# Fitting a nanobody to guanine deaminase

How do you hold a surface that is partly greasy, partly charged and largely made of loops? This site on guanine deaminase from Alphaproteobacteria offers an aromatic ring, basic side chains and backbone groups, each with its own chemical preferences. Every structure and binding effect here is a computed prediction, presumably reasonable, but never measured.

Target: MQIGRRGLLLATAAALSAHTTPSAAFSQKVVTRSADTLTDEERQHHERYMQMAIDLIDGGPPFGAVIVDHESGEVMCKGRNRGSSNRIYHGEMDAMINCGDEHPQLDWSRLTLYTTGEPCPMCMSAIIWNRIPRVVYATSIRKLTNIGLNQINLDTSTVAGAASFYSGEIISGILKDSTDKMFEDWMASR

Starting nanobody: QVQLQESGGGLVQAGGSLRLSCAASGRTSRIQIMGWFRQAPGKEREFVAAILVAFGTTNYADSVKGRFTISRDNAKNTVYLQMNSLKPEDTAVYYCAAEAWGDFGGNETYWGQGTQVTVSS

Co-folded model of the target and the binder:
């Protein structure tokens, strides 16, 4: 590629447009919703599974995750923060690794990942590469940062939007009042 | 390969309704998003509506929100566009589009042939 400084870009842009096919691509492939915009039935459905993620928490940092098959309603795998053994084992990472190990023929295109904290850029990237089409979270990265937890300050929808091949739905705030309090209490007890 | 076939276009008076259909055939199992675009004479093709296949989540252009509804029949790989409260500005050729993921390559976008919608005042 011989793209030079400003002047050469105009010449090369004309040549490149002659060799490209038009691409009217879907530009809004990540849809975000918040808990307060859901119907009561939708919200209660997601709350049941989020509560299961919460129930995995046992005295440590309150990060838990479950991965659910939409068709069967079955919880396929579970995860929680295992950072003491490997610092990349966030709850979401643990759940996805367990899913791959426990279900090597799993159809990931039907899955929803429920997690007590908004996925960090690492975890959201893993969700994208696994092509999990729906992510539901409780406590936001912003909230976690405000109470003093280390976070990469890049929200999960921004990461998802940067992946041109990914389509998905992100639902925020399911049981956030419960999980916000859990994170606050955990931070206070340290 | 994915083939898309639109139907349901036509002439309608302002304030009226039309329902467009788009049937997908061929290798449809990898389609992750389907939707509608439109192109008025002398204008660029523009986004109208999309539906994410996995959970049926929808997205709309601002100009059609509240008037148009996209839906999908999962069993038949068919999407519909219900167009209500039609305006002369909605006159265009409407194209169905689908994006399917590839194994190790990029995603592929498929287009229908288009169906004409004409809204008279």
């Amino acid at each position: 590629m011989q793209i030079g400084r400003r002047g050469l870009l105009l010449a090369t842009a004309a040549a490149l447009s002659a060799h490209t096919t038009p691409s009217a691509a879907f530009s809004q492939k990540v849809v975000t919703r918040s808990a307060d915009t859901l119907t009561d039935e939708e919200r209660q459905h997601h709350e049941r599974y989020m509560q299961m993620a919460i129930d995995l928490i046992d005295g440590g940092p309150p990060f838990g995750a479950v991965i659910v098959d939409h068709e069967s309603g079955e919880v396929m795998c579970k995860g929680r923060n295992r950072g003491s053994s490997n610092r990349i084992y966030h709850g979401e990472m643990d759940a996805m690794i367990n899913c791959g190990d426990e279900h090597p023929q799993l159809d990931w295109s039907r899955l929803t990942l429920y997690t007590t904290g908004e996925p960090c850029p690492m975890c959201m990237s893993a969700i994208i590469w696994n092509r999990i089409p729906r992510v539901v979270y409780a406590t936001s990265i912003r909230k976690l940062t405000n109470i003093g937890l280390n976070q990469i300050n890049l929200d999960t929808s921004t990461v998802a939007g940067a992946a041109s091949f990914y389509s998905g739905e992100i639902i925020s705030g399911i049981l956030k009042d419960s999980t916000d309090k859990m994170f606050e209490d955990w931070m206070a007890s340290r | 390969q994915v083939q898309l076939q639109e139907s349901g276009g036509g002439l309608v008076q302002a304030g009226g309704s039309l329902r467009l259909s788009c049937a997908a055939s061929g290798r449809t199992s990898r389609i992750q998003i389907m939707g509608w675009f439109r192109q008025a004479p002398g204008k660029e093709r523009e986004f109208v509506a999309a539906i994410l296949v996995a959970f049926g989540t929808t997205n709309y252009a601002d100009s059609v929100k509240g008037r148009f509804t996209i839906s999908r029949d999962n069993a038949k790989n068919t999407v519909y566009l219900q167009m209500n409260s039609l305006k002369p500005e909605d006159t265009a050729v409407y194209y169905c589009a689908a994006e399917a993921w590839g194994d190790f390559g990029g995603n592929e976008t498929y287009w229908g042939q288009g169906t004409q919608v004409t809204v008279s005042s």

We number sequentially along each chain, without an antibody numbering scheme. At the outset, the binder's framework and all its binding loops (CDRs) gather around target Phe26. CDR2 also reaches target Val31 and Pro133, while CDR3 meets target Lys29, Arg131 and Phe165. Each variant mutates the template, our best design so far, and is compared with it.

## p.Leu52Met + p.Thr58Ile + p.Trp101Tyr

In CDR2, Leu52 rests against target Val31 and Gly168, while Thr58 has no lasting contact. CDR3's Trp101 lies against target Arg131. The combination is predicted to be unfavorable for binding. Met52 adds target Lys29, Tyr101 still meets Arg131, and Ile58 stays clear, so the contacts offer no explanation.

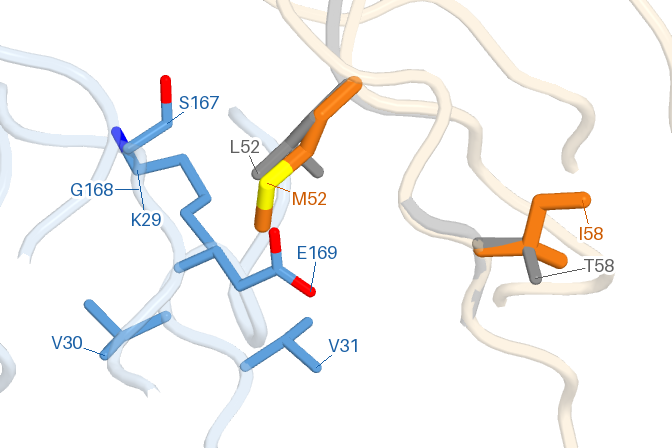
Mutations p.Leu52Met + p.Thr58Ile near target Val31 and Gly168, with old side chains gray, new ones orange and target residues blue. The close-ups each come from a single predicted structure, whose polar contacts are dashed; the description keeps to bonds found in a majority of the models.

## p.Glu99Lys

Glu99, in CDR3, touches target Phe26 and forms a salt bridge with target Lys29. Reversing its charge appears to impair predicted binding severely. No reliable complex emerges, probably because an attraction to Lys29 becomes a repulsion.

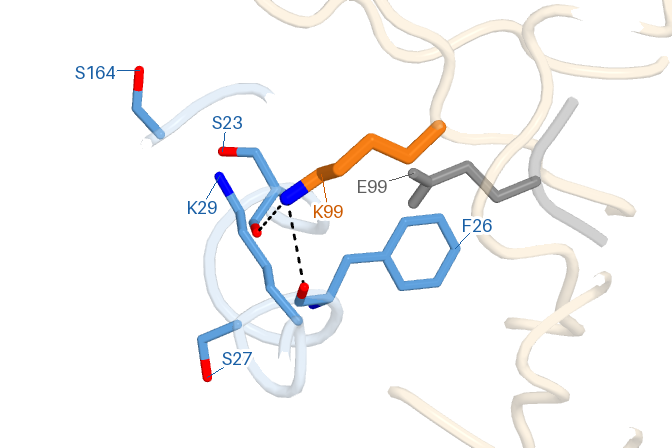
Mutation p.Glu99Lys with target Phe26 and Lys29.

## p.Trp101Asp + p.Gly106Pro + p.Thr109Val

Within CDR3, Trp101 meets target Arg131, while Gly106 and Thr109 make no consistent contact. When you put these mutations into the binder, predicted affinity rises, giving us a new template.

Asp101 forms a salt bridge with Arg131, Val109 grazes target Ser23 and Ala25, and Pro106 stays clear, though it may stiffen the loop. Binder Phe47 now reaches target Phe26, and binder Glu99 hydrogen-bonds to the backbone of target Ala25. We cannot credit any single mutation.

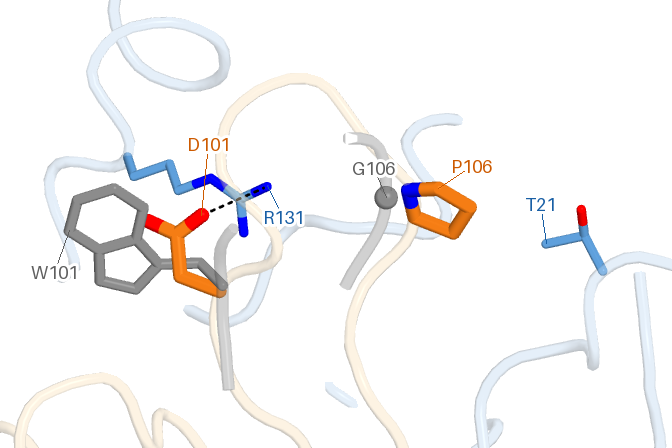
Mutations p.Trp101Asp + p.Gly106Pro with target Thr21 and Arg131.

## p.Asp101Arg

Now we reverse the charge of Asp101, the CDR3 partner of target Arg131. Once this variant is modelled, the binder binds about as before, and the template keeps aspartate. Arg101 lies against Arg131 without a salt bridge, suggesting that the bridge contributes little, perhaps because water competes for both charges.

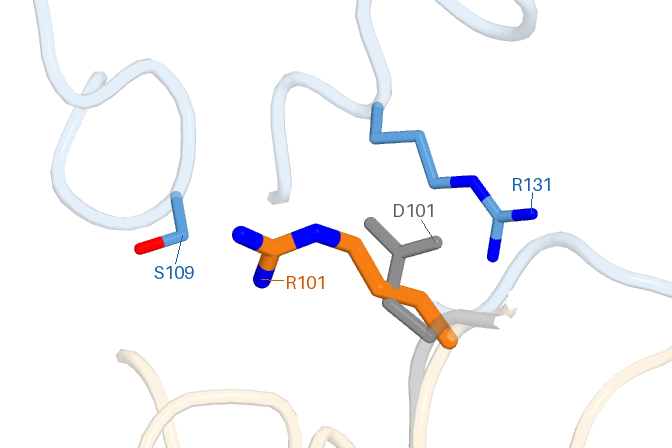
Mutation p.Asp101Arg with target Ser109 and Arg131, the old binder overlaid on the new pose.

## p.Gln32Glu + p.Met34Asn + p.Gly35Glu

In CDR1, Gln32 hydrogen-bonds to target Arg131, while Met34 and Gly35 brush target Phe26. As for this trio, the binder ends up binding worse in the prediction. Glu32 gains a salt bridge with Arg131, but the pose shifts, Asn34 loses contact, and binder Ile33 and Ala50 leave Phe26. Polar groups may disturb the ring's greasy surroundings.

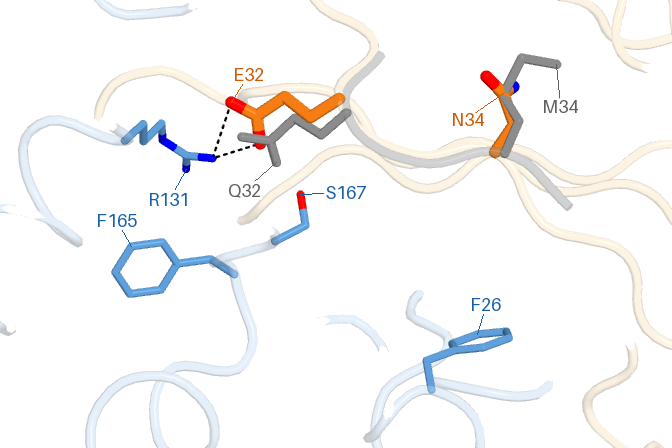
Mutations p.Gln32Glu + p.Met34Asn with target Phe26 and Arg131.

## p.Gly35Tyr

Here CDR1's Gly35, at the edge of target Phe26, changes alone. Tyrosine is predicted to be unfavorable for binding. It only skims target Lys29, the binder moves, and its Ile33, Phe37 and Phe47 all lose Phe26. Glycine probably supplies space that the target's ring needs.

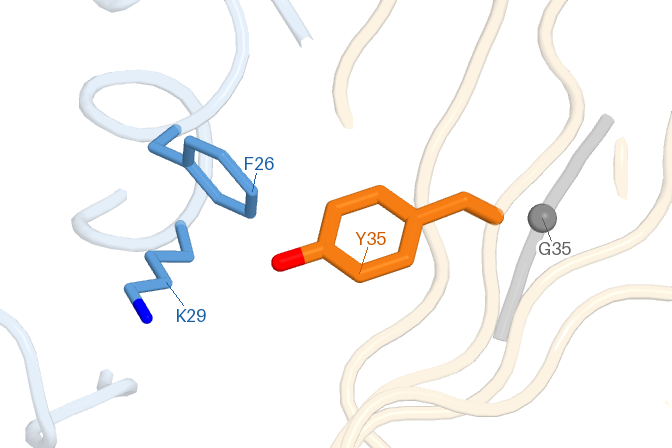
Mutation p.Gly35Tyr with target Phe26 and Lys29.

## p.Ala97Ile

Ala97, at the base of CDR3, sits against target Phe26. Isoleucine appears to impair binding in the model. It still touches the ring, but binder Glu99 loses its hydrogen bond to the Phe26 backbone, and binder Trp111 leaves target Ala25. The branched side chain likely nudges the target's loop out of place.

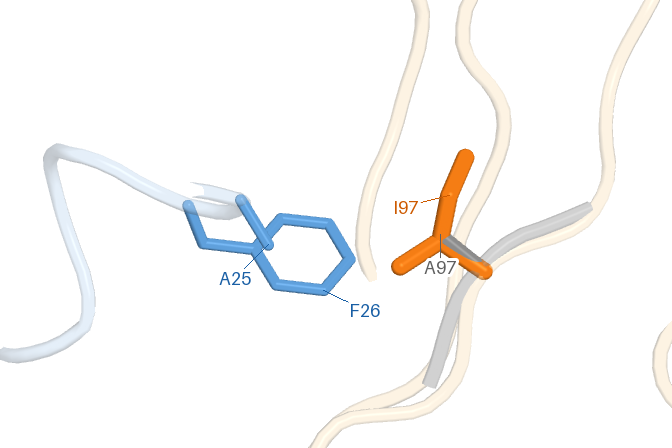
Mutation p.Ala97Ile with target Ala25 and Phe26, the old binder overlaid on the new pose.

## p.Ala50Asp

CDR2's Ala50 also borders target Phe26. When you put aspartate here, predicted affinity falls. Asp50 keeps that contact and hydrogen-bonds to target Ser27, but binder Phe47 loses Phe26 and binder Ile33 loses target Lys29. The new bonds probably cannot repay the cost of burying a charge beside the ring.

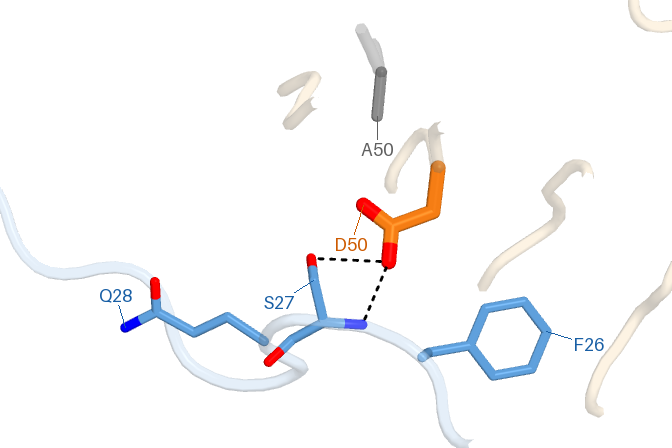
Mutation p.Ala50Asp with target Phe26 and Ser27.

## p.Ile33Arg + p.Pro106Gln + p.Val109Ile

CDR1's Ile33 spans target Phe26 and Lys29. In CDR3, Pro106 has no regular partner and Val109 grazes target Ser23 and Ala25. Once these mutations are adopted, the binder is predicted to bind far more loosely, with no dependable pose. A positive charge beside Lys29 is a plausible cause, though it is not isolated.

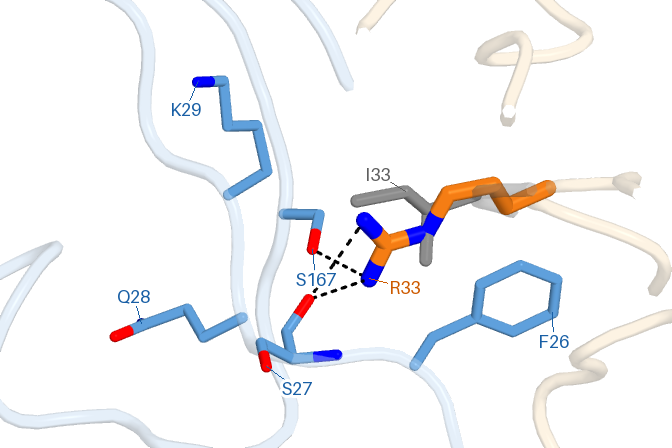
Mutation p.Ile33Arg with target Phe26 and Lys29.

## p.Ala97Tyr

We return to CDR3's Ala97 and its contact with target Phe26. As for tyrosine, the binder ends up with much worse predicted binding. Tyr97 merely brushes target Lys29, and binder Ile33, Phe37 and Phe47 lose Phe26. Together with isoleucine, this suggests that the bigger the side chain, the more it crowds out the ring.

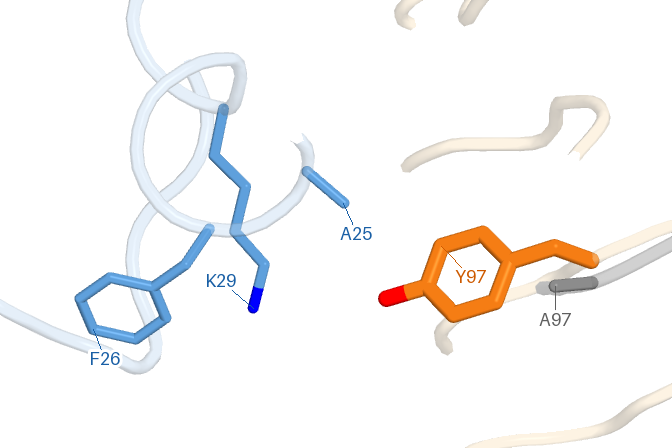
Mutation p.Ala97Tyr with target Ala25, Phe26 and Lys29.

## p.Ile33Phe + p.Leu52Tyr + p.Phe55Tyr

CDR1's Ile33 contacts target Phe26 and Lys29. In CDR2, Leu52 meets target Gly168, and Phe55 lies against target His70, Pro133 and Arg134. This set is predicted to be strongly unfavorable for binding, and no credible pose remains. Every replacement adds bulk, so crowding is plausible, but we cannot say where.

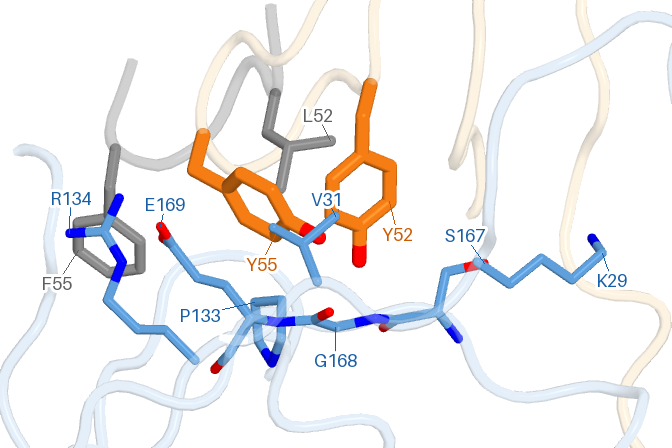
Mutations p.Leu52Tyr + p.Phe55Tyr with target Pro133, Arg134 and Gly168.

## p.Gly35Arg + p.Gly102Asp + p.Val109Ile

All these residues make glancing contacts: CDR1's Gly35 with target Phe26, and CDR3's Gly102 and Val109 with target Arg131 and Ser23/Ala25, respectively. The combination appears to impair predicted binding greatly. Arg35 skims target Lys29, Asp102 still only grazes Arg131, and Ile109 loses contact. The pose shifts and binder Ile33 and Phe37 release Phe26, making bulk at position 35 a recurring suspect.

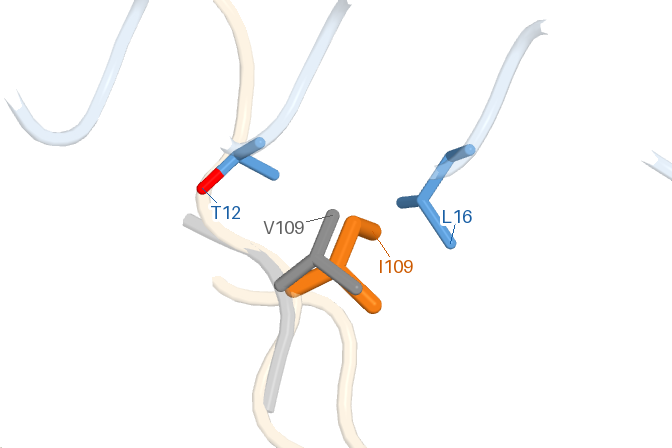
Mutation p.Val109Ile with target Thr12 and Leu16, the old binder overlaid on the new pose.

## p.Asn107Trp

CDR3's Asn107 rests on target Phe165, hydrogen-bonding to its backbone and to target Arg131. When you put tryptophan here, predicted affinity drops. Trp107 keeps the backbone bond and spreads onto target Lys29, Tyr166 and Ser167, but binder Ile33 loses Lys29 and binder Asp101 stops packing against Arg131. The large ring seems to gain contacts at its neighbors' expense.

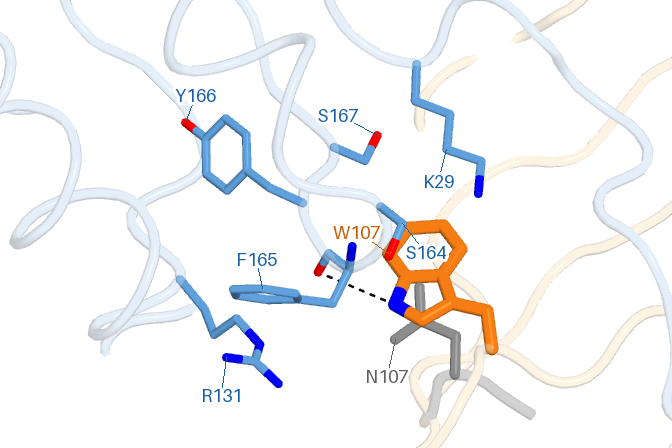
Mutation p.Asn107Trp with target Lys29, Arg131, Phe165 and Tyr166.

## p.Ala54Leu + p.Glu99Asp + p.Pro106Met

CDR2's Ala54 touches target Pro133. In CDR3, Glu99 bonds to target Lys29 and the backbone of target Ala25 and Phe26, while Pro106 has no fixed partner. Once this variant is built, the binder is expected to bind much more loosely.

Leu54 moves to target His70 and Arg110, and Met106 brushes target Arg131. Asp99 keeps the salt bridge but loses the backbone bonds. Glutamate's reach may therefore matter alongside its charge, although the other mutations could share the blame.

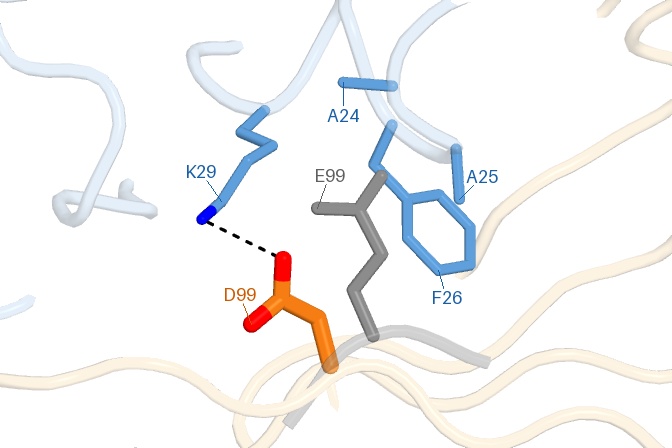
Mutation p.Glu99Asp with target Ala25, Phe26 and Lys29.

## p.Gly105Glu

Gly105, in CDR3, has no persistent target contact. As for glutamate, the binder ends up binding better in the prediction, and this becomes our template. Glu105 makes no lasting contact either, and binder Gln32 and Asn107 lose their hydrogen bonds to target Arg131. The contacts do not explain the gain; a less flexible loop or long-range attraction to the basic site might.

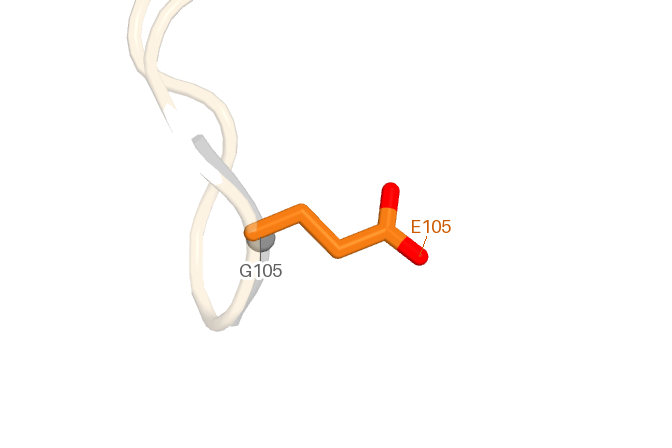
Mutation p.Gly105Glu, with no target residue close enough to draw.

## p.Asn59Ile

CDR2's Asn59 hydrogen-bonds to target Gln28. Isoleucine is predicted to be favorable for binding, so we carry it forward. Ile59 packs against Gln28 and target Val31. Covering that greasy valine probably pays better than a hydrogen bond that water can replace.

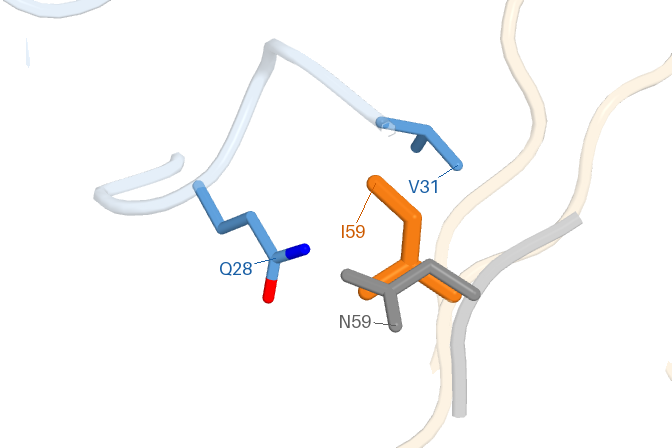
Mutation p.Asn59Ile with target Gln28 and Val31.

## p.Gln32Asn + p.Ile59Tyr + p.Pro106Thr

CDR1's Gln32 now grazes target Arg131, Phe165 and Ser167. CDR2's Ile59 covers target Gln28 and Val31, and CDR3's Pro106 remains unengaged. These mutations appear to impair modelled binding sharply.

Asn32 hydrogen-bonds to Ser167, Tyr59 adds a bond to the Gln28 backbone, and Thr106 stays clear. However, binder Asn107 loses Phe165, and binder Asp103 loses its backbone bond to Arg131. Removing proline may let CDR3 rearrange, but that effect is not isolated.

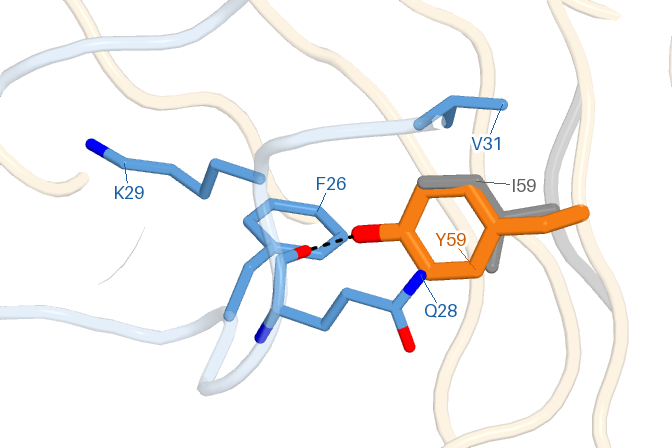
Mutation p.Ile59Tyr with target Gln28 and Val31.

## What the target wants

Our best design carries p.Asn59Ile + p.Trp101Asp + p.Gly105Glu + p.Gly106Pro + p.Thr109Val. It is predicted to bind far better than the starting nanobody, through a confidently modelled interface.

Final nanobody: QVQLQESGGGLVQAGGSLRLSCAASGRTSRIQIMGWFRQAPGKEREFVAAILVAFGTTIYADSVKGRFTISRDNAKNTVYLQMNSLKPEDTAVYYCAAEADGDFEPNEVYWGQGTQVTVSS

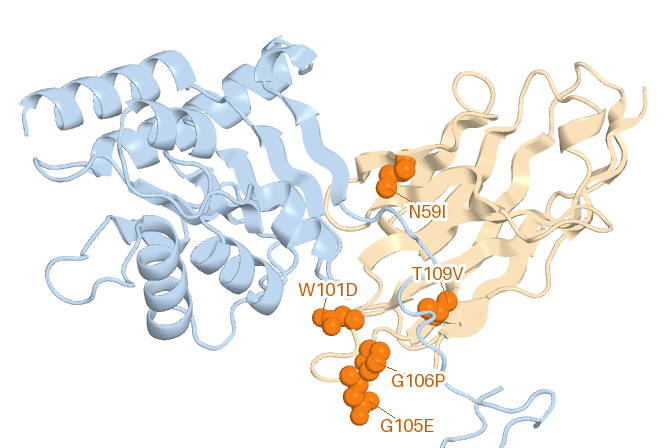
The final complex, target pale blue and binder pale orange, with side chains that differ from the start as orange spheres.

The predictions favor a greasy pocket for target Phe26, lined by binder Ile33, Phe37 and Phe47, with Gly35, Ala50 and Ala97 kept small and uncharged. Beside it, they favor binder Glu99, acidic enough for target Lys29 and long enough to reach the neighboring backbone.

In CDR2, they favor hydrophobic Ile59 over target Val31. The best model also keeps binder Leu52 on target Gly168, Ala54 and Phe55 on target Pro133, and Thr57 hydrogen-bonded to target Glu169. In CDR3, they favor compact Asn107 against target Phe165, plus Glu105; Pro106 and Val109 are supported only as part of a combination, and position 101 tolerates either charge.

They argue against crowding the pocket, burying charge in it, facing target Lys29 with a positive side chain, or gaining contacts by displacing existing ones.